The target is a monooxygenase from Zavarzinia.

Target sequence: MSEAATRHEGPSNNMVGPVLRAGELADVIVEAIRRDNPDDDVNVIDKRAYLRVQVDGECVVRRATVEELLRRPFLMQEIEPILASFAGQIEATERYIRFFLDNRR

Starting nanobody, numbered sequentially along the chain: QVQLQESGGGLVQAGGSLRLSCAASGSVISIETAGWYRQAPGKEREFVAGISGSGRTGYADSVKGRFTISRDNDTVYLQMNSLKPEDTAVYYCAALILSRSSGGDERTYWGQGTQVTVSS

The two are predicted to dock like this:
Amino acid sequence: MSEAATRHEGPSNNMVGPVLRAGELADVIVEAIRRDNPDDDVNVIDKRAYLRVQVDGECVVRRATVEELLRRPFLMQEIEPILASFAGQIEATERYIRFFLDNRR
Amino acid sequence: QVQLQESGGGLVQAGGSLRLSCAASGSVISIETAGWYRQAPGKEREFVAGISGSGRTGYADSVKGRFTISRDNDTVYLQMNSLKPEDTAVYYCAALILSRSSGGDERTYWGQGTQVTVSS
């Protein structure tokens, strides 16, 4: 504990999300994350060559959102070359990528 | 098993044209999204052109006005006109395909790639 002693620290070690190689697609993915996680604060740490995206507990990016932002058809696999690493667990499908906490069980 | 097969690549003089084809085979129900991507030596793969199931198209700025993507039921095409040496790359077809073998889930498939070489 003391969980009370760290109130600003809520689940501070629960940050999840991608580390993206900087570039146009990375900027679009960050905006898509803001739209797809509207109830969350999305923190972006700019390391020049990389962007570290942090969201508490769960971070989703959806193909449809990226397509809307790019104004062109998009395949989720286009993210693979720019996804340098990530925090948390990953669930990747053709419709979205989700970063989430290990279900501590 | 679903497969994608590209054809139509080759060597062409600058200013020339090529037409790439990408045929989907197997237990294909529908193609939702398809696109052409390319990778030049020492560079990352980049988007070239895409087409949705409804026919909406999009193009990279570098090819707008020169390339046209189209499709019929099981085949996706890329008409490449006014080719430049900078268009030299391996071109890959990719598509999000609903097939009977995927249990009703869409999956992404990639072709093996076809070389396009534009000489000056």
């Amino acid at each position: 504990m003391s969980e009370a002693a760290t109130r600003h620290e809520g689940p501070s070690n629960n940050m999840v999300g991608p580390v993206l190689r900087a570039g146009e697609l990375a900027d679009v993915i960050v905006e898509a994350i803001r739209r797809d996680n509207p109830d969350d604060d999305v923190n972006v740490i700019d390391k020049r060559a990389y962007l570290r995206v942090q969201v508490d507990g769960e971070c989703v990016v959806r193909r449809a959102t990226v397509e809307e932002l790019l104004r062109r058809p998009f395949l989720m696999q286009e993210i693979e070359p720019i996804l340098a690493s990530f925090a948390g667990q990953i669930e990747a499908t053709e419709r979205y990528i989700r970063f989430f906490l290990d279900n501590r069980r | 098993q679903v497969q994608l097969q590209e054809s139509g690549g080759g060597l062409v003089q600058a200013g020339g044209s090529l037409r790439l084809s990408c045929a989907a085979s197997g237990s294909v129900i529908s193609i939702e999204t398809a696109g052409w991507y390319r990778q030049a030596p020492g560079k990352e793969r980049e988007f070239v052109a895409g087409i949705s199931g409804s026919g909406r198209t999009g193009y990279a700025d570098s090819v707008k006005g020169r390339f046209t993507i189209s499709r019929d039921n099981d085949t996706v095409y890329l008409q490449m006109n006014s080719l430049k040496p900078e268009d030299t790359a391996v071109y890959y077809c990719a598509a999000l395909i609903l097939s009977r073998s995927s249990g009703g889930d869409e999956r992404t498939y990639w072709g093996q790639g076809t070389q396009v070489t534009v000489s000056s």

Every structure and outcome here is a computational prediction, untested by experiment.

Q: Is the nanobody with T33V and L96E predicted to be a stronger binder, a weaker one, or unchanged?

A: Much weaker. In the parent sequence, T33 in CDR1 rests against target L75, and L96 in CDR3 against target E94. The variant has no reliable bound pose. Putting a negative charge beside E94 could be the cause, though the two mutations aren't tested separately.

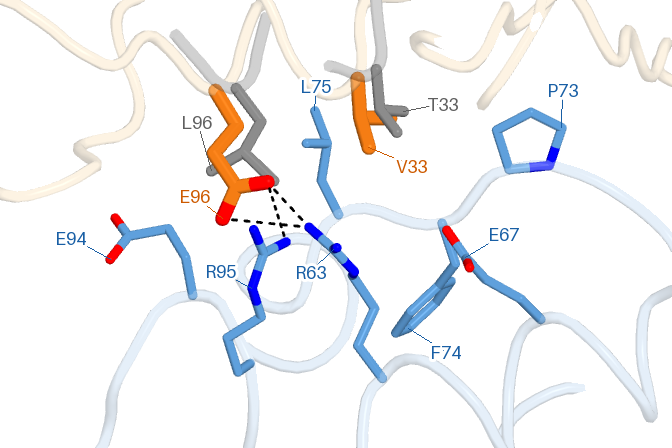
T33V and L96E near target R63, L75 and E94, with old side chains in gray, new ones in orange and target residues in blue. These views use one predicted model apiece and draw its polar contacts as dashes; a bond that most other predictions lack is treated as absent in the text.

Q: Do R56S and R107T weaken or strengthen the modelled grip on the target?

A: Neither, it is essentially unchanged. Binder R56 in CDR2 only grazes target P73, R107 in CDR3 only grazes target E94, and their replacements do the same. Neither long, positive side chain seems essential.

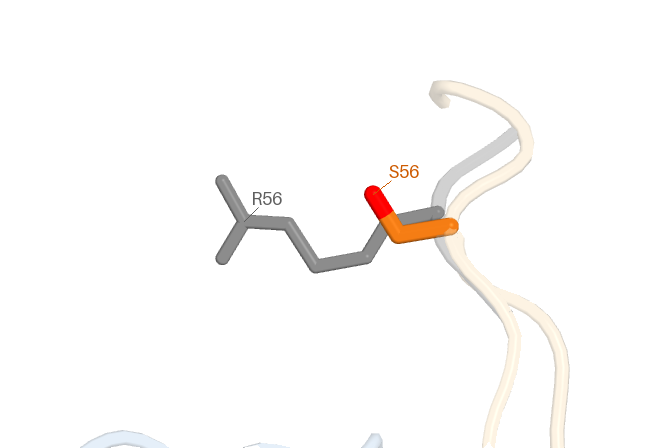
R56S, with no target residue close enough to draw.

Q: Are L96R and E106N predicted to harm binding?

A: Yes, badly. Binder position 96 trades its contact with target E94 for one with target R63, bringing two positive charges together. In CDR3, N106 loses the faint touch that E106 had on target E94, and binder T108 loses its hydrogen bond and packing with target Q77. Repulsion may be unsettling the loop.

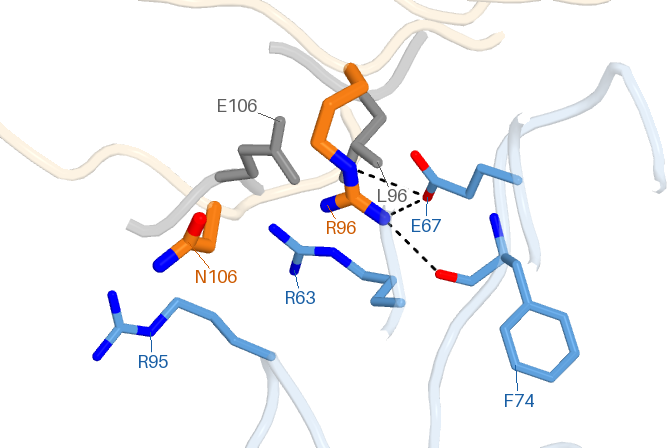
L96R and E106N near target R63, E67, F74 and R95, with the old binder laid onto the new pose.

Q: How would you describe the impact of T33I and L96Q on predicted binding?

A: Negligible, most likely. Binder I33 keeps the contact with target L75 and also reaches R63. Binder Q96 still lies against target E94 and hydrogen-bonds to R63. An uncharged amide seems to fit between these opposite charges, but the added contacts bring no clear gain.

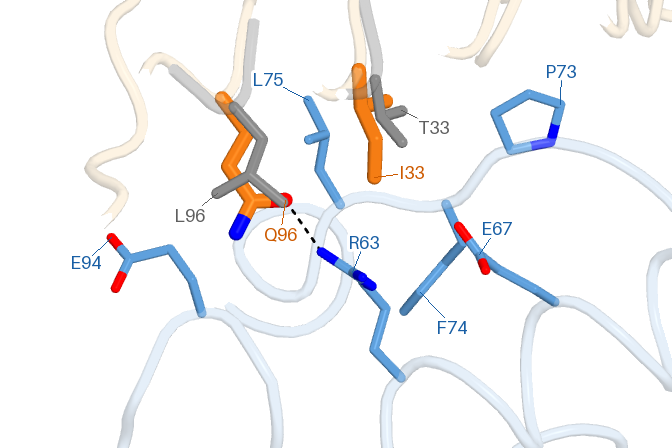
T33I and L96Q near target R63, L75 and E94.

Q: Is the nanobody expected to bind better with E106H and R107E?

A: No, about the same. Both positions only brush target E94, before and after. Elsewhere, binder D105 gains a salt bridge to target R95, while binder L96 and W110 meet target L75 and Q77, respectively. Binder T108 loses its backbone hydrogen bond to target E94, so gains and losses may cancel.

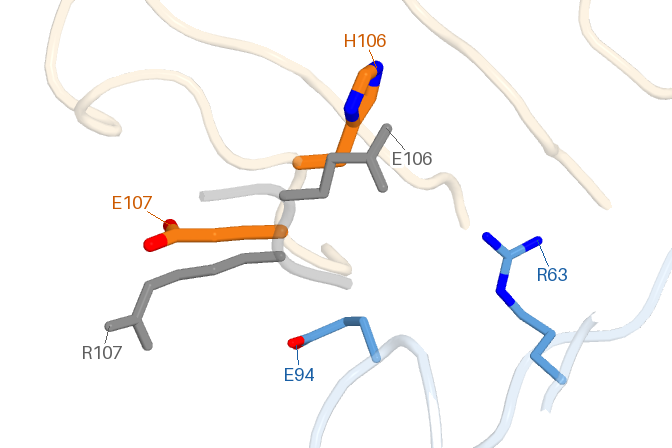
E106H and R107E near target R63 and E94.

Q: Do G58P and L96I make a stronger predicted binder, a weaker one, or neither?

A: A far weaker one. Binder G58 in CDR2 sits at the fringe of target R72 and P73, and L96 lies against target E94. The variant finds no convincing pose. Leucine to isoleucine is conservative, whereas proline restricts a backbone that glycine leaves flexible, so G58P is the likelier suspect.

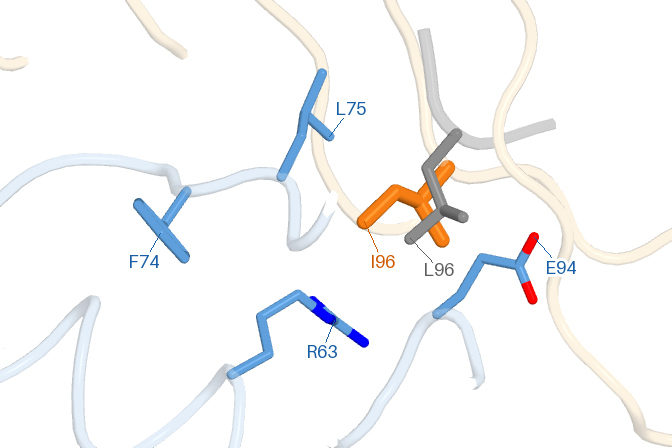
L96I near target R63, F74, L75 and E94.

Q: Would G50E and I51V loosen or tighten the predicted hold?

A: Loosen it greatly. Both CDR2 residues lightly touch target P73 in the parent sequence, and the variant cannot be placed with confidence. Glutamate may be too large or too charged for the spot G50 occupies, although I51V could contribute.

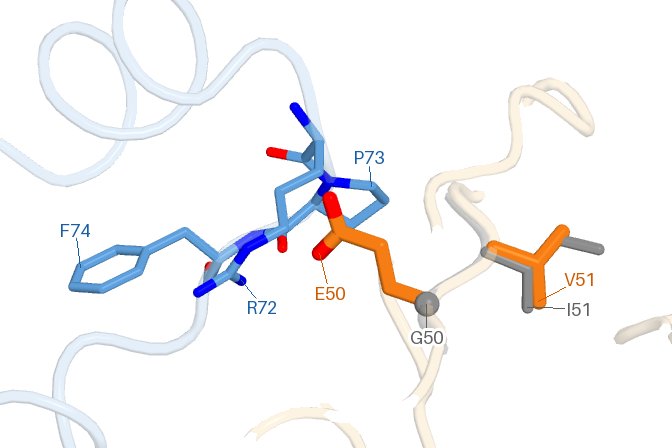
G50E and I51V near target R72, P73 and F74, with the variant laid onto the parent sequence's pose.

Q: Are R56S and E106Y deleterious to modelled binding?

A: Yes, severely. The original residues only skim target P73 and E94, respectively, yet no dependable pose remains. R56S was tolerated alongside R107T, and the contacts don't explain why this pairing differs.

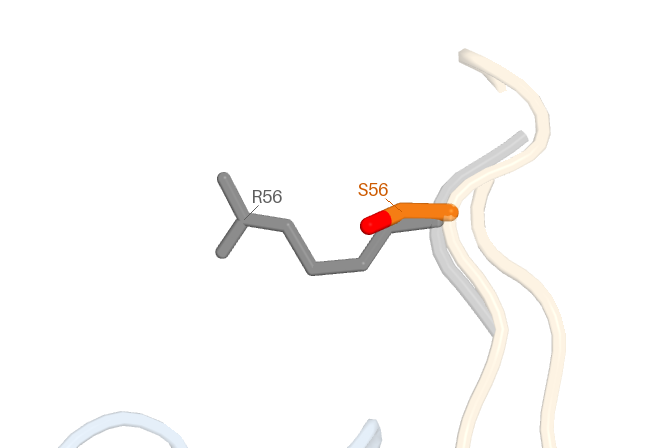
R56S with the variant laid onto the parent sequence's pose and no target residue near enough to show.

Q: What is the predicted effect of A95L and T108P on binding?

A: Negative. In CDR3, L95 loses the light touch that A95 had on target L75. P108 lies against target Q77 and E94 but lacks threonine's hydrogen bonds to them, as proline has neither a hydroxyl nor a backbone NH. That loss plausibly outweighs a new salt bridge from binder E106 to target R63.

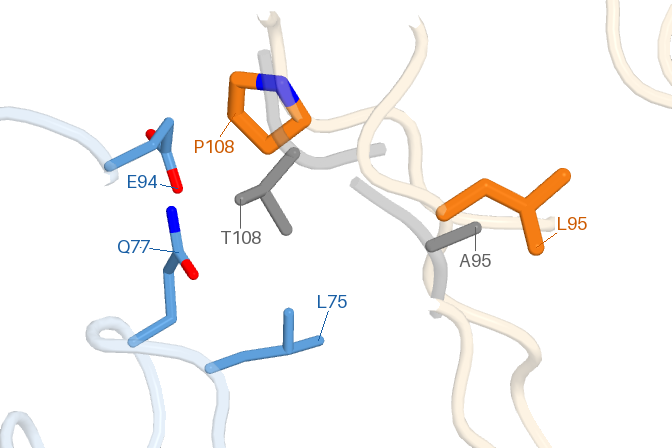
T108P and A95L near target L75, Q77 and E94.

Q: Does computed binding improve with I51L and G58K?

A: No, it gets far worse. Binder I51 originally grazes target P73, and G58 grazes both R72 and P73. The variant has no trustworthy pose. Lysine adds bulk and positive charge near the target's R72, which could be unwelcome, but the effect of I51L can't be separated out.

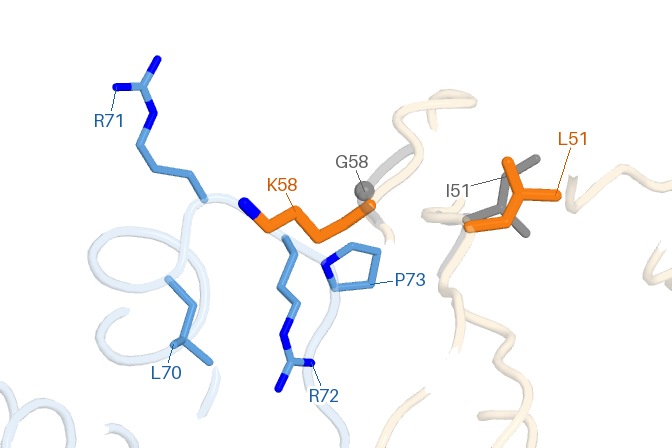
G58K and I51L near target L70, R71, R72 and P73.

Q: Where do G58A and R107Y fall in the prediction: stronger, weaker or unchanged?

A: Much weaker. Light contacts with target R72 and P73 at position 58, and with target E94 at 107, give way to an uncertain pose. Proline, lysine and now even alanine at 58 all accompany large losses. Glycine's small size or backbone freedom may matter here, though each variant carries a second mutation.

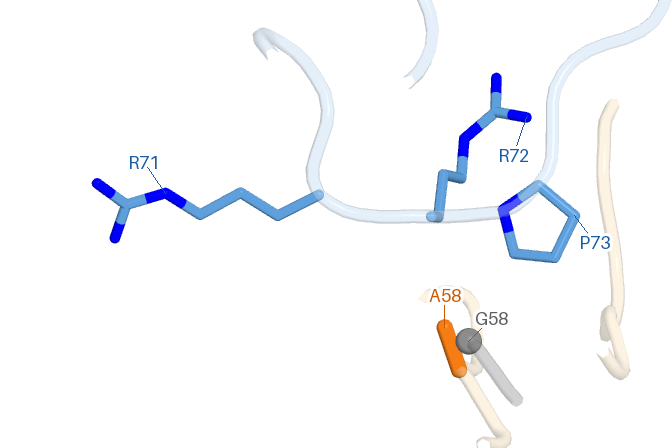
G58A near target R71, R72 and P73.

Q: Do L96I and E106Y weaken or strengthen the predicted grip?

A: Neither, it stays about level. Binder I96 keeps target E94 and adds R63 and L75, while Y106 turns a faint touch on E94 into proper packing. Binder E32 gains a salt bridge to target R63, but T108 loses its backbone bond to target E94. Both mutations appeared earlier in much weaker variants, so their partners evidently matter.

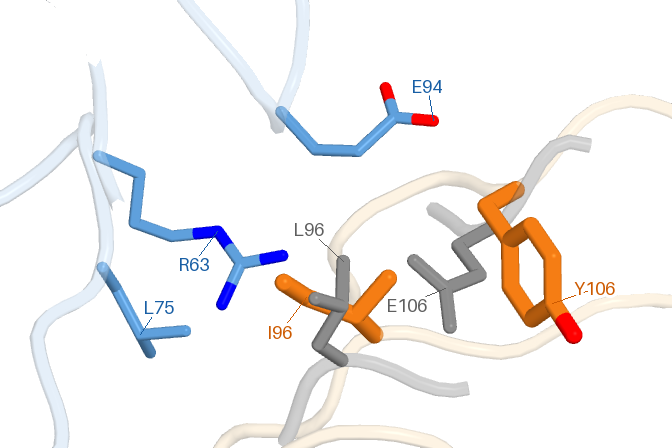
L96I and E106Y near target R63, L75 and E94.

Q: Are G50Y and L96E expected to damage binding?

A: Yes, heavily. Binder G50 originally skims target P73 and L96 rests on target E94, but the variant settles into no credible pose. Tyrosine may crowd P73, and glutamate may again repel E94. Either could account for the loss.

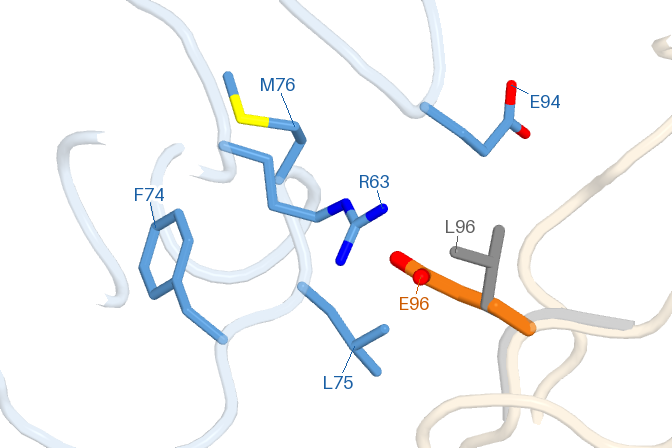
L96E near target R63, L75 and E94, with the variant laid onto the parent sequence's pose.

Q: How would you describe the modelled impact of S52P and T108L?

A: Strongly negative. In CDR2, P52 presses on target P73, which S52 only brushed. L108 lies against target L75, Q77 and E94 but makes neither of threonine's hydrogen bonds. Target L75 also gains binder L96 as a neighbor and loses binder T33. As with T108P, nonpolar packing seems a poor substitute for those bonds, though S52P may share the blame.

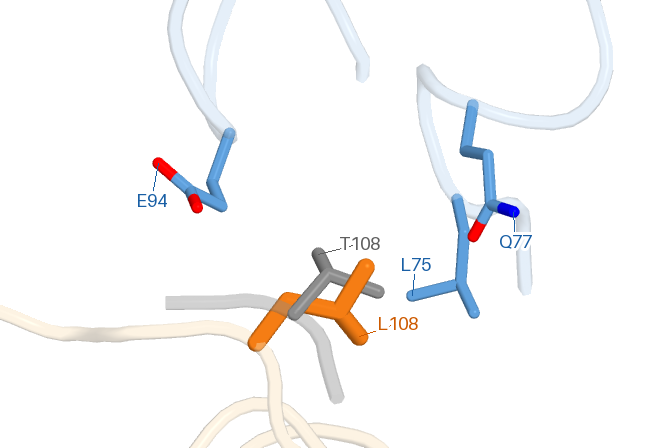
T108L near target L75, Q77 and E94.

Q: Is the nanobody predicted to bind better with T33V and E106G?

A: Yes, better, and this variant becomes the parent sequence. Binder V33 keeps the contact with target L75, with a methyl in place of threonine's hydroxyl that should suit a leucine neighbor. G106 still only grazes target E94, but binder D105 now packs against target R95 and forms a salt bridge with it. Glycine may free the loop to allow this. That bridge also appeared with E106H and R107E without a gain, so it is probably not the whole explanation.

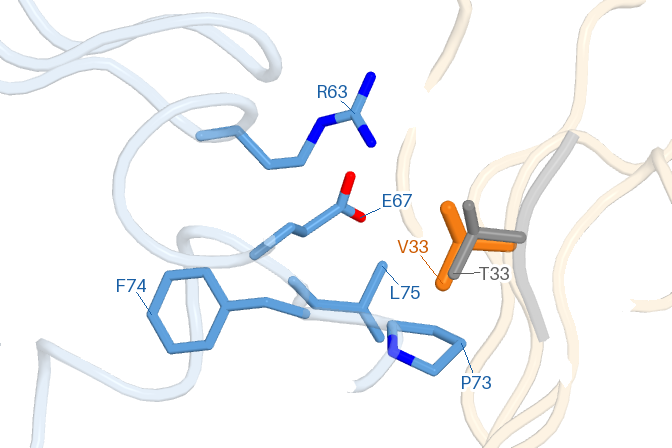
T33V near target R63, P73 and L75.

Q: Do V33I and G50S give a stronger predicted binder, a weaker one, or no change?

A: A stronger one, and both mutations are kept. Binder I33 extends from target L75 to R63 and P73. Where G50 hardly met target P73, S50 packs against it and hydrogen-bonds to its backbone, and binder S52 now rests on P73 too. Serine seems small enough to fit where glutamate and tyrosine may not. I33 brought no clear gain alongside L96Q, which hints that S50 matters, but neither is tested alone.

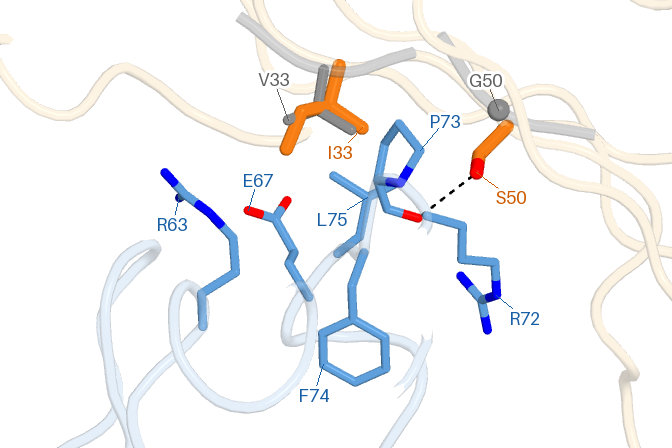
V33I and G50S near target R63, R72, P73 and L75.

The best design overall carries T33I, G50S and E106G. It has a confidently modelled interface and is predicted to bind far better than the starting nanobody.

Final sequence: QVQLQESGGGLVQAGGSLRLSCAASGSVISIEIAGWYRQAPGKEREFVASISGSGRTGYADSVKGRFTISRDNDTVYLQMNSLKPEDTAVYYCAALILSRSSGGDGRTYWGQGTQVTVSS

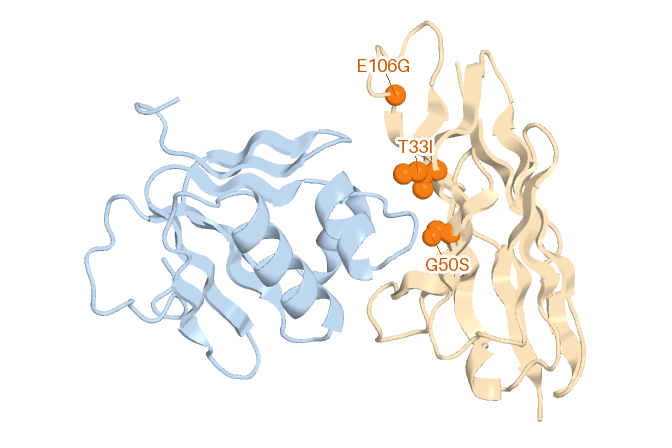
The whole final complex, with the target pale blue, the binder pale orange and side chains that differ from the start as orange spheres.

So what does this target want? The predictions favor a branched, nonpolar side chain at binder position 33, covering target L75 and P73, and a small hydrogen-bond donor at 50 for the backbone of P73. In CDR3, they favor threonine at 108, bonding to target Q77 and E94, an uncharged residue at 96, and aspartate at 105 to pair with target R95, perhaps helped by glycine at 106.

The binder's framework supplies the rest. Y37 packs against target L75 and E78 and hydrogen-bonds to E78, while F47 rests on target R72. Binder R45 forms a salt bridge with target E80, bonds to the backbone of Q77 and lies against P81. These three binder positions were never varied.

The predictions argue against either charge at binder position 96, large side chains at 50, nonpolar replacements for T108, and replacing G58. Since every variant changes two residues, these are patterns across pairs, and a mutation may fare differently with another partner.